Substitutions in a minibinder against D,D-heptose 1,7-bisphosphate phosphatase

The target is D,D-heptose 1,7-bisphosphate phosphatase: MSCSIVSVSSAPRNAVTHTPGRQPCVFFDRDGVFNTTDGFVNSPEDLDRQLMPQAVEALARLSRETEAKLVLVTNQGGVGYGKMTPQQAEAILERLEERVEAAGGHFDAIYYCPNRKDEQAPDGQVSARKPEAGMFYAAAHDFGSSIDLADSYMVGDMTTDIAAGENSTRDMTTILLDTGMGGKDGHANVPADQHFADLSAAVDWLIPQLKR

The starting minibinder is: RRKPGDDDPERFLLFALAMRVLANDDDDDDDETKKLRKKLRSQPDDIANVRPSEDARRVAALLSKPKMSKEEKKEALELLLRVIEKEKEEEEKQ

Predicted structure:
Amino acid sequence: MSCSIVSVSSAPRNAVTHTPGRQPCVFFDRDGVFNTTDGFVNSPEDLDRQLMPQAVEALARLSRETEAKLVLVTNQGGVGYGKMTPQQAEAILERLEERVEAAGGHFDAIYYCPNRKDEQAPDGQVSARKPEAGMFYAAAHDFGSSIDLADSYMVGDMTTDIAAGENSTRDMTTILLDTGMGGKDGHANVPADQHFADLSAAVDWLIPQLKR
Amino acid sequence: RRKPGDDDPERFLLFALAMRVLANDDDDDDDETKKLRKKLRSQPDDIANVRPSEDARRVAALLSKPKMSKEEKKEALELLLRVIEKEKEEEEKQ
Repeated sequence: MSCSIVSVSSAPRNAVTHTPGRQPCVFFDRDGVFNTTDGFVNSPEDLDRQLMPQAVEALARLSRETEAKLVLVTNQGGVGYGKMTPQQAEAILERLEERVEAAGGHFDAIYYCPNRKDEQAPDGQVSARKPEAGMFYAAAHDFGSSIDLADSYMVGDMTTDIAAGENSTRDMTTILLDTGMGGKDGHANVPADQHFADLSAAVDWLIPQLKR
Repeated sequence: RRKPGDDDPERFLLFALAMRVLANDDDDDDDETKKLRKKLRSQPDDIANVRPSEDARRVAALLSKPKMSKEEKKEALELLLRVIEKEKEEEEKQ
């Protein structure tokens, strides 16, 4: 069977469903974007300890100043390796969502892939685990005509994030941050379209792009 | 909480395969294939609503091939559009 994709409850979805027409979507990784990568995040308490407050505030600014769909797409292989249960992985993501909401922001959707790095999708199927694009297609499926992947952005700290964005569509704008791995993971040889020191800088750039 | 593919794994699989092919423009496509691509790219909700059927499985089989010929790609996109049109006709009868 294909790699699992799990949708976690998001901020109030109906605020987005009232906007007519297609909207750009900004996709984000979690690790290295919202939390540091100095250790594993295996509990909501770990998330709180490693949270980057400036990244949470940046997402809140993006939420307030644009109408873009804001979607988290994250590999959580700890579930597949037996390091945590699906419920624990979801509790961590809910804690991040709570912190974002407390700052006045939101995610429109959160997706994670629980599979181990060494799990393979059946032949011909699309895997959810980045650098494969399955989670992006899940968002396109769920939001339908309200998003266009070609007008969308992927923000991450690893080359696998950049490759995932490009694998979803060549037209997606990819953004690499210096936080976390800073693109030094060595997993893919693909340049990003934009580079920023952190999420705050990326959001400074994104807001005028999304306000047109 | 809704998971992608919870409705039916076959529906999501077809959607993901179609999006992978439709998202990647190919300069080698002939004019008919380019028109099919544009038409289908404008209808992602219609693709998402395709129900399991022998024709839908045929589309998925063609689109999952690692080396799909130009003719196979055209056949898959033509069949996908036909499946979509058939389902719209059935909905109008209801």

Structures and outcomes alike are computed rather than measured, with each effect drawn from a comparison of predicted interfaces.

1. What does K3R+P9E do to the starting design? It ranks far lower, so the start remains the template, the best design so far. The binder's loop residue K3 only grazes target I5 and V6, and its P9 in helix 1 has no steady partner, yet the candidate cannot be placed reliably on the target. Such sparse contacts do not explain the drop.

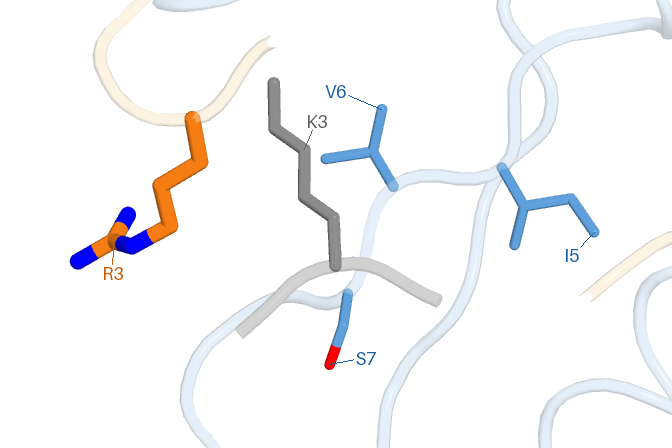
K3R laid onto the earlier pose near target I5, V6 and S7, with the old side chain gray, the new one orange and target residues blue. Only one of the repeated predictions is pictured each time, with dashes for its possible hydrogen bonds; some don't hold up in repeat predictions, and the text doesn't count them.

2. How does A16I+D25P fare? It is expected to help and becomes the template. In binder helix 1, A16 rests against target V126, while the larger isoleucine also reaches M1 and Y137. In a binder loop, P25 meets target R170, where aspartate had no lasting contact. Binder R20 also gains a hydrogen bond to the target's G124 backbone. Fuller nonpolar packing is a plausible cause, though neither substitution can be credited alone.

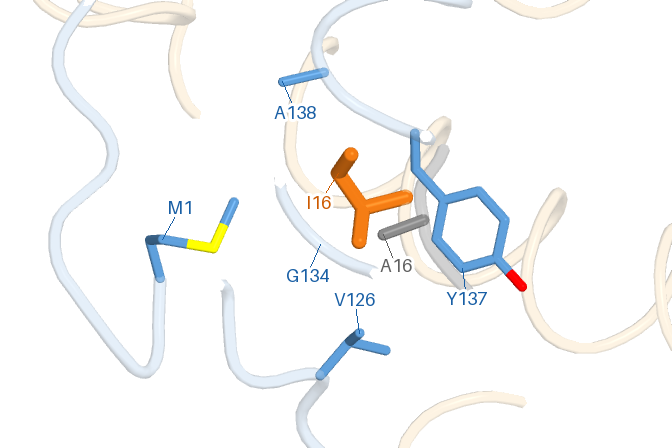
A16I with target M1, V126 and Y137.

3. What comes of P4M+S64A? This candidate scores above the template, and both substitutions are kept. In the binder's opening loop, M4 retains contact with target I5, Y111 and A138 and adds a backbone hydrogen bond with I5. Unlike proline, methionine has a backbone NH to donate, which may allow that pairing. In helix 4, binder A64 settles against target G124, which serine only brushed, so either change could contribute.

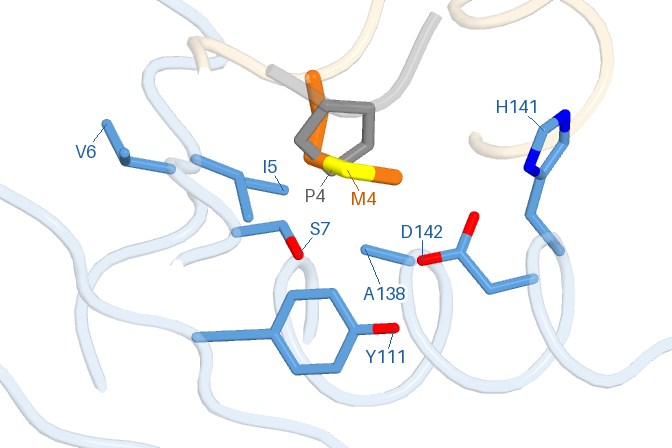
P4M with target I5, Y111 and A138.

4. What happens with L13M+L17R in helix 1? The pair is predicted to be strongly deleterious and is dropped. Binder M13 lies against target Q125 as leucine did, and binder R17 only skims target G124 and Q125. Farther along, binder A23 gains contact with target T169, but binder N24 loses its hydrogen bond to the target's S168 backbone. The helix may shift, perhaps because a charge replaces a leucine.

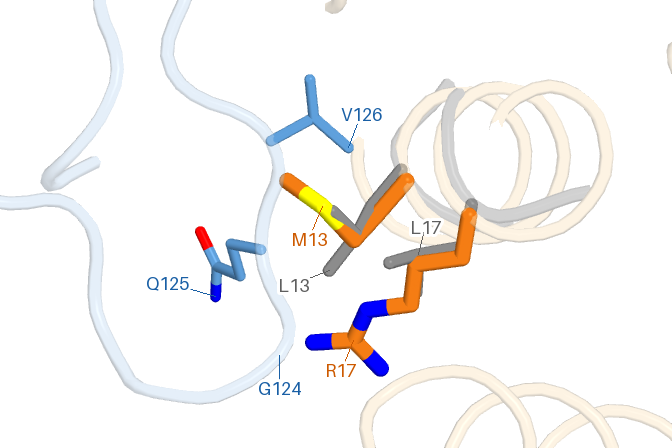
L13M+L17R with target G124, Q125 and V126.

5. Does K3R matter on its own? It is predicted to be neutral, and the template keeps lysine. Both positively charged side chains make only glancing contact with target I5 and V6, with arginine also brushing S4. This points to P9E, or the combination, as the trouble in the first candidate, although the template has changed since.

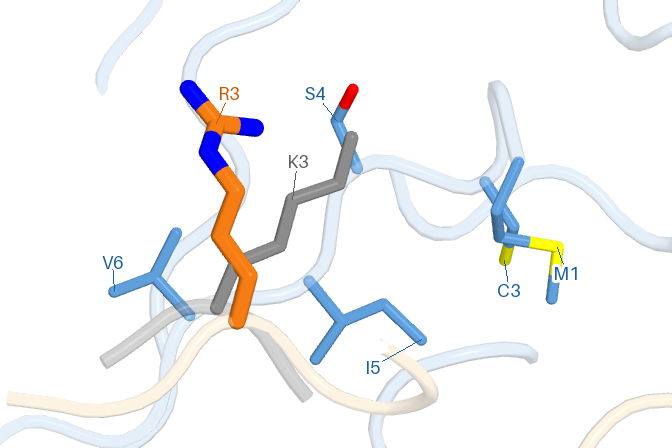
K3R with target S4, I5 and V6.

6. What is the effect of R20N in helix 1? It scores far below the template and is discarded. Binder R20 lies along target V126 and Y137 and hydrogen bonds to the G124 backbone, whereas with asparagine no dependable binding arrangement emerges. The new side chain is still polar, but probably too short to span the same surface.

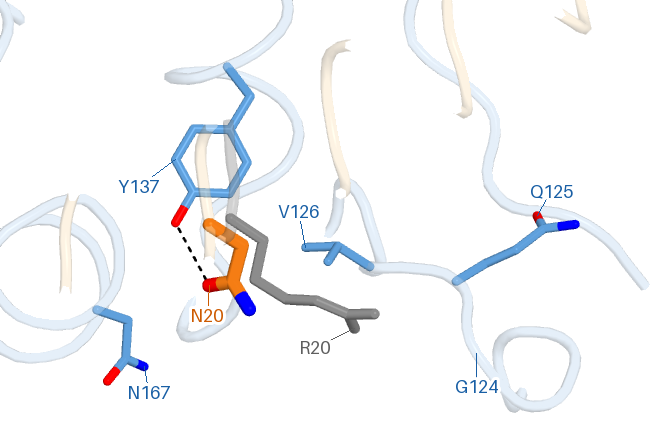
R20N with target G124, V126 and Y137.

7. And R20L+P44E? This is expected to hurt badly, so the template stands. Leucine cannot supply the hydrogen bond from binder R20 to target G124, while glutamate replaces a helix 3 proline that fits against target G144 and S145. The modelled complex becomes uncertain. Given R20N, losing arginine may be enough, which leaves the effect of P44E unknown.

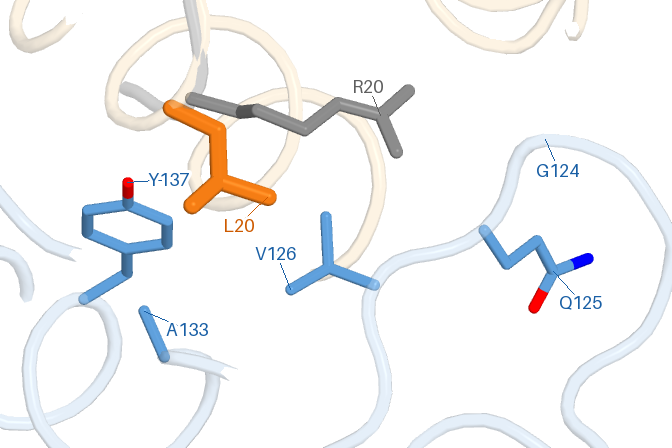
R20L laid onto the earlier pose, with target G124, V126 and Y137.

8. Where does L13F+L17F rank? It ranks lower and is not kept. Binder position 13 trades target Q125 for M1 and C3, and binder F17 takes over the Q125 contact. Meanwhile, binder A64 comes away from target G124. The bulky rings may crowd this target loop and hold helix 4 off it.

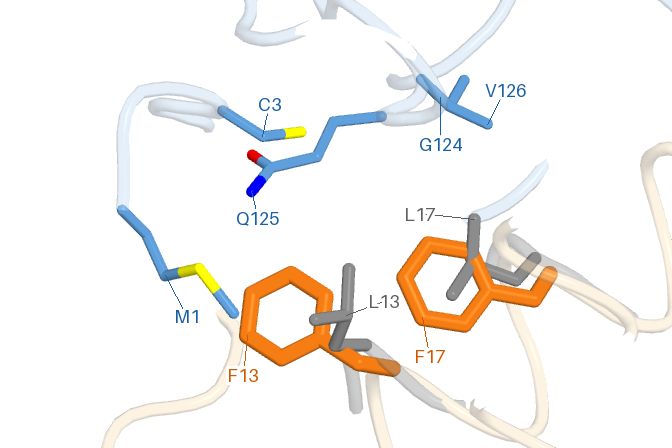
L13F+L17F with target M1, C3, G124 and Q125.

9. What about L13M+P66V? The candidate is predicted to be deleterious and is set aside. Binder M13 still meets target Q125, and binder loop position 66 has no stable contact with either side chain. The losses appear elsewhere: binder R1 gives up its salt bridge to target E94, and binder M4 leaves target Y111. Nothing at the substituted sites explains this.

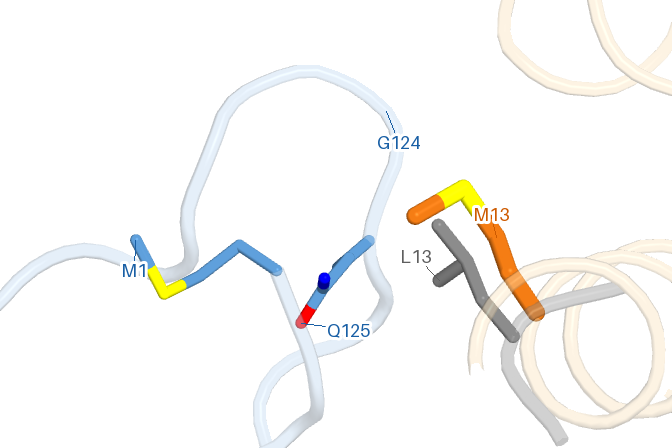
L13M with target M1, G124 and Q125.

10. How does the opening loop respond to R2E? The charge reversal is expected to hurt severely, and arginine stays. In the template, binder R2 pairs its backbone with that of target S7, but the candidate has no trustworthy placement. Glutamate could make the same backbone bond, so the side chain is the likelier cause. R2 forms a salt bridge with target D142 in the starting design, and an acid there could be repelled.

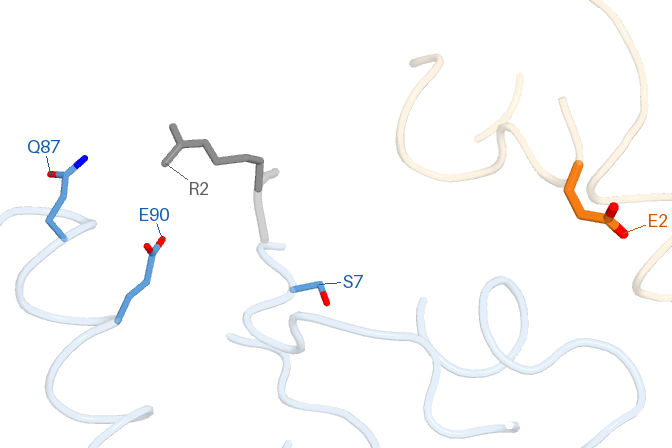
R2E laid onto the earlier pose, with target S7, Q87 and E90.

11. What follows from L13I+F15Y in helix 1? It ranks far lower, leaving the template unchanged. Binder L13 had leaned on target Q125, and binder F15 on target A140 and H141, but the binder's position is now unresolved. An added hydroxyl at 15 or branching near the backbone at 13 might spoil the fit, and this candidate cannot separate the two.

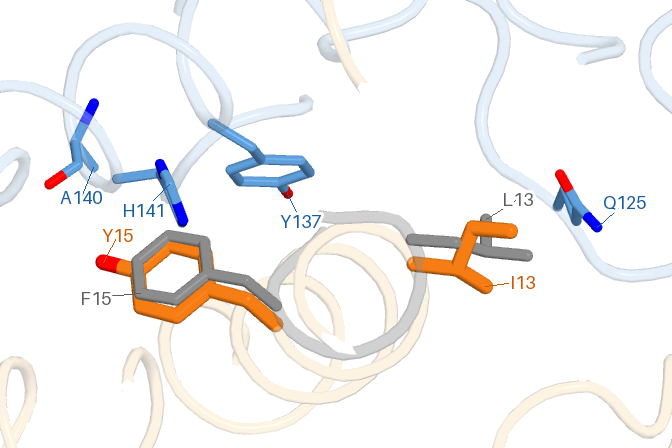
L13I+F15Y with target Q125, A140 and H141.

12. How does I16V+L63Y compare? It scores below the template and is dropped. Binder V16 still touches target V126 and Y137, while binder position 63 in helix 4 has no steady partner before or after. Binder R20 loses its hydrogen bond to target G124. The smaller valine may fill the patch less well, though tyrosine could also disturb the binder's own packing.

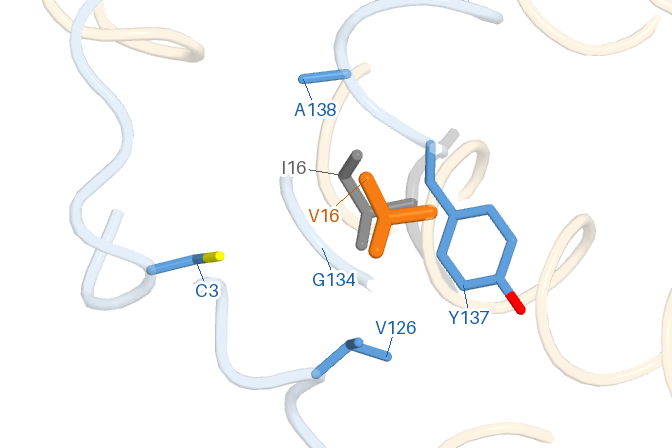
I16V with target V126, Y137 and A138.

13. What does R1K+M19I bring? It is predicted to be highly deleterious, and neither substitution is retained. The template has a salt bridge from binder R1 to target E94 and sets M19 of helix 1 against target Y137, whereas the candidate finds no convincing position. Lysine has less reach than arginine, and isoleucine is less flexible than methionine, so either seemingly conservative swap could be responsible.

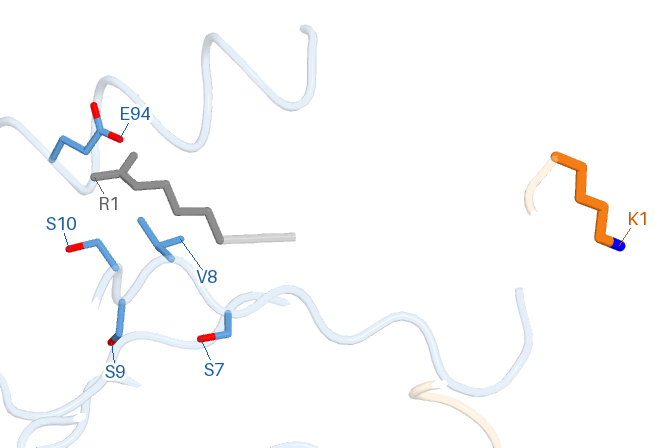
R1K laid onto the earlier pose, with target V8 and E94.

14. What happens with L13N alone? It is predicted to be beneficial and joins the template. Where leucine rested on target Q125, binder N13 hydrogen bonds to the target's G124 backbone. Binder R20 gives up its own bond to that residue, and binder F12 gains contact with target C3. A small amide seems to suit the loop's available backbone better than a hydrophobic side chain does.

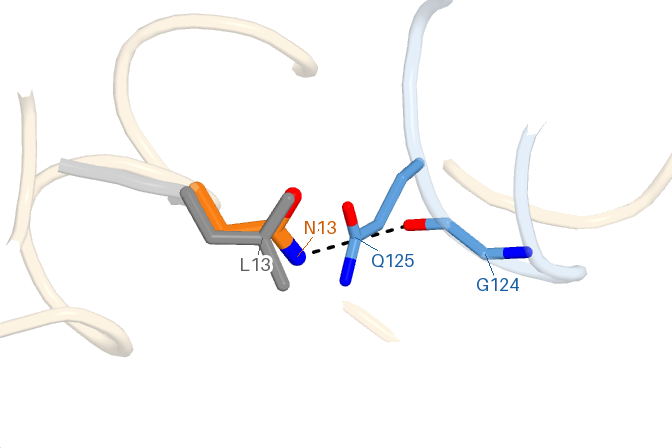
L13N with target G124 and Q125.

15. How does R41I+N49K, in helices 2 and 3, turn out? It ranks higher and is carried forward. Binder R41 had a salt bridge with target D148, yet neither I41 nor K49 contacts the target consistently, nor did N49. Binder D45, however, gains a hydrogen bond to the target's S145 backbone. The benefit may be indirect, through better seating of helix 3, and cannot be assigned to either substitution.

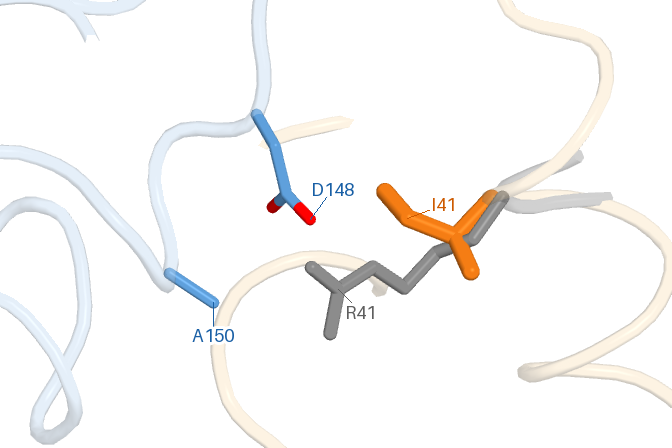
R41I with target D148 and A150.

16. What is the result of N13Y+M19K in helix 1? It scores far below the template and goes no further. The binder's N13 had bonded to the target's G124 backbone, and its M19 had lain against target Y137, but no reliable complex is now predicted. Tyrosine is probably too long to reproduce that bond, and lysine puts a charge into a nonpolar contact. Either could account for the fall.

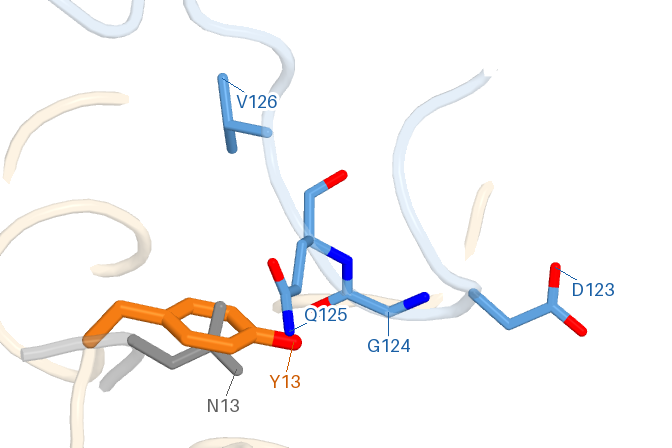
N13Y laid onto the earlier pose, with target G124, Q125 and V126.

17. What does D45W do in helix 3? It is expected to hurt greatly, so aspartate remains. Binder D45 hydrogen bonds to both the backbone and side chain of target S145, while tryptophan finds no lasting partner. Neighboring binder P44 also loses target G144 and S145. A new bond from binder N24 to the target's N167 backbone apparently cannot make up for losing this compact polar anchor.

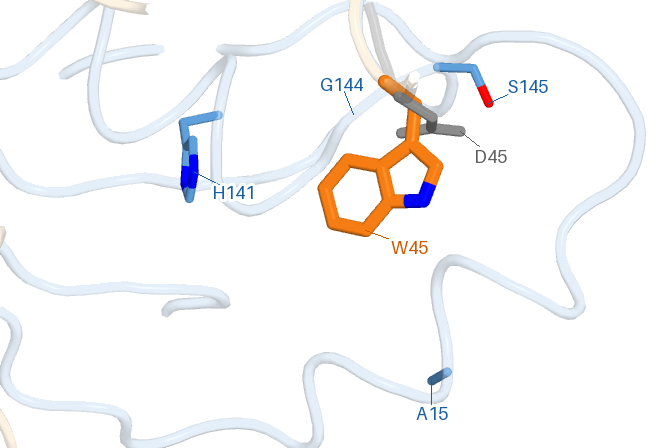
D45W with target H141, G144 and S145.

18. Does K3R+R11Q change anything? The pair is predicted to be neutral and is not adopted. Binder position 3 still only grazes target I5 and V6, and position 11 in helix 1 has no steady contact as either arginine or glutamine. Both appear peripheral, in keeping with the result for K3R alone.

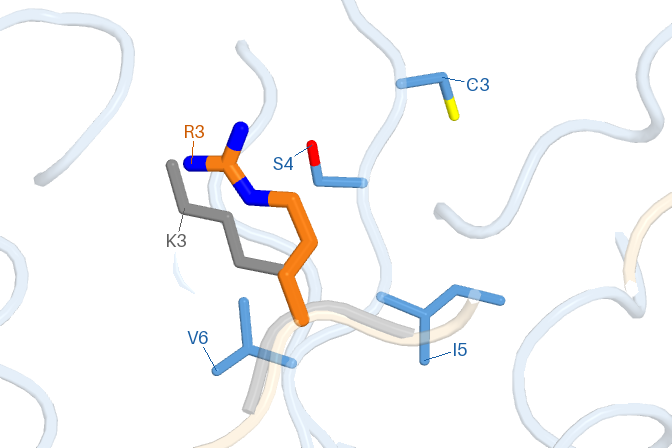
K3R with target C3, I5 and V6.

The best design is candidate 15, which carries P4M+L13N+A16I+D25P+R41I+N49K+S64A. It ranks far higher than the start, and its interface is predicted with confidence.

Its sequence is: RRKMGDDDPERFNLFILAMRVLANPDDDDDDETKKLRKKLISQPDDIAKVRPSEDARRVAALLAKPKMSKEEKKEALELLLRVIEKEKEEEEKQ

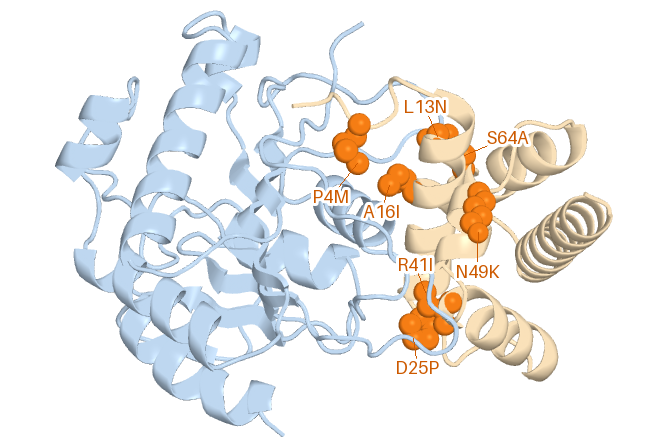
The whole final complex, with the target pale blue, the binder pale orange and side chains that differ from the start as orange spheres.

What does this target want from a binder? The predictions favor an opening loop that pairs its backbone with target I5 and S7. They favor arginine at binder positions 1 and 2, the first for target E90 and E94 and the second for target D142. Binder position 4 appears suited to a nonpolar residue with a free backbone NH, such as methionine.

Along helix 1, they favor a hydrophobic face of F12, F15, I16 and M19 over target V126, Y137, A138, A140 and H141. Beside it sit the binder's long R20, against target V126 and Y137, and its small polar N13, bonded to the target's G124 backbone. At the edges, binder P44 and D45 hold target G144 and S145, and the small binder A64 meets target G124. Binder N24 bonds to target Y137 and S168, and binder D27 pairs with target R170.

The predictions most clearly disfavor an acid at binder position 2, a short side chain at 20 and a bulky ring at 45. Candidates with new charges at 9, 17, 19 or 44, aromatics at 13, or near matches at 1, 15, 16 and 19 also rank lower, but those substitutions come in pairs, so the individual warnings are less certain.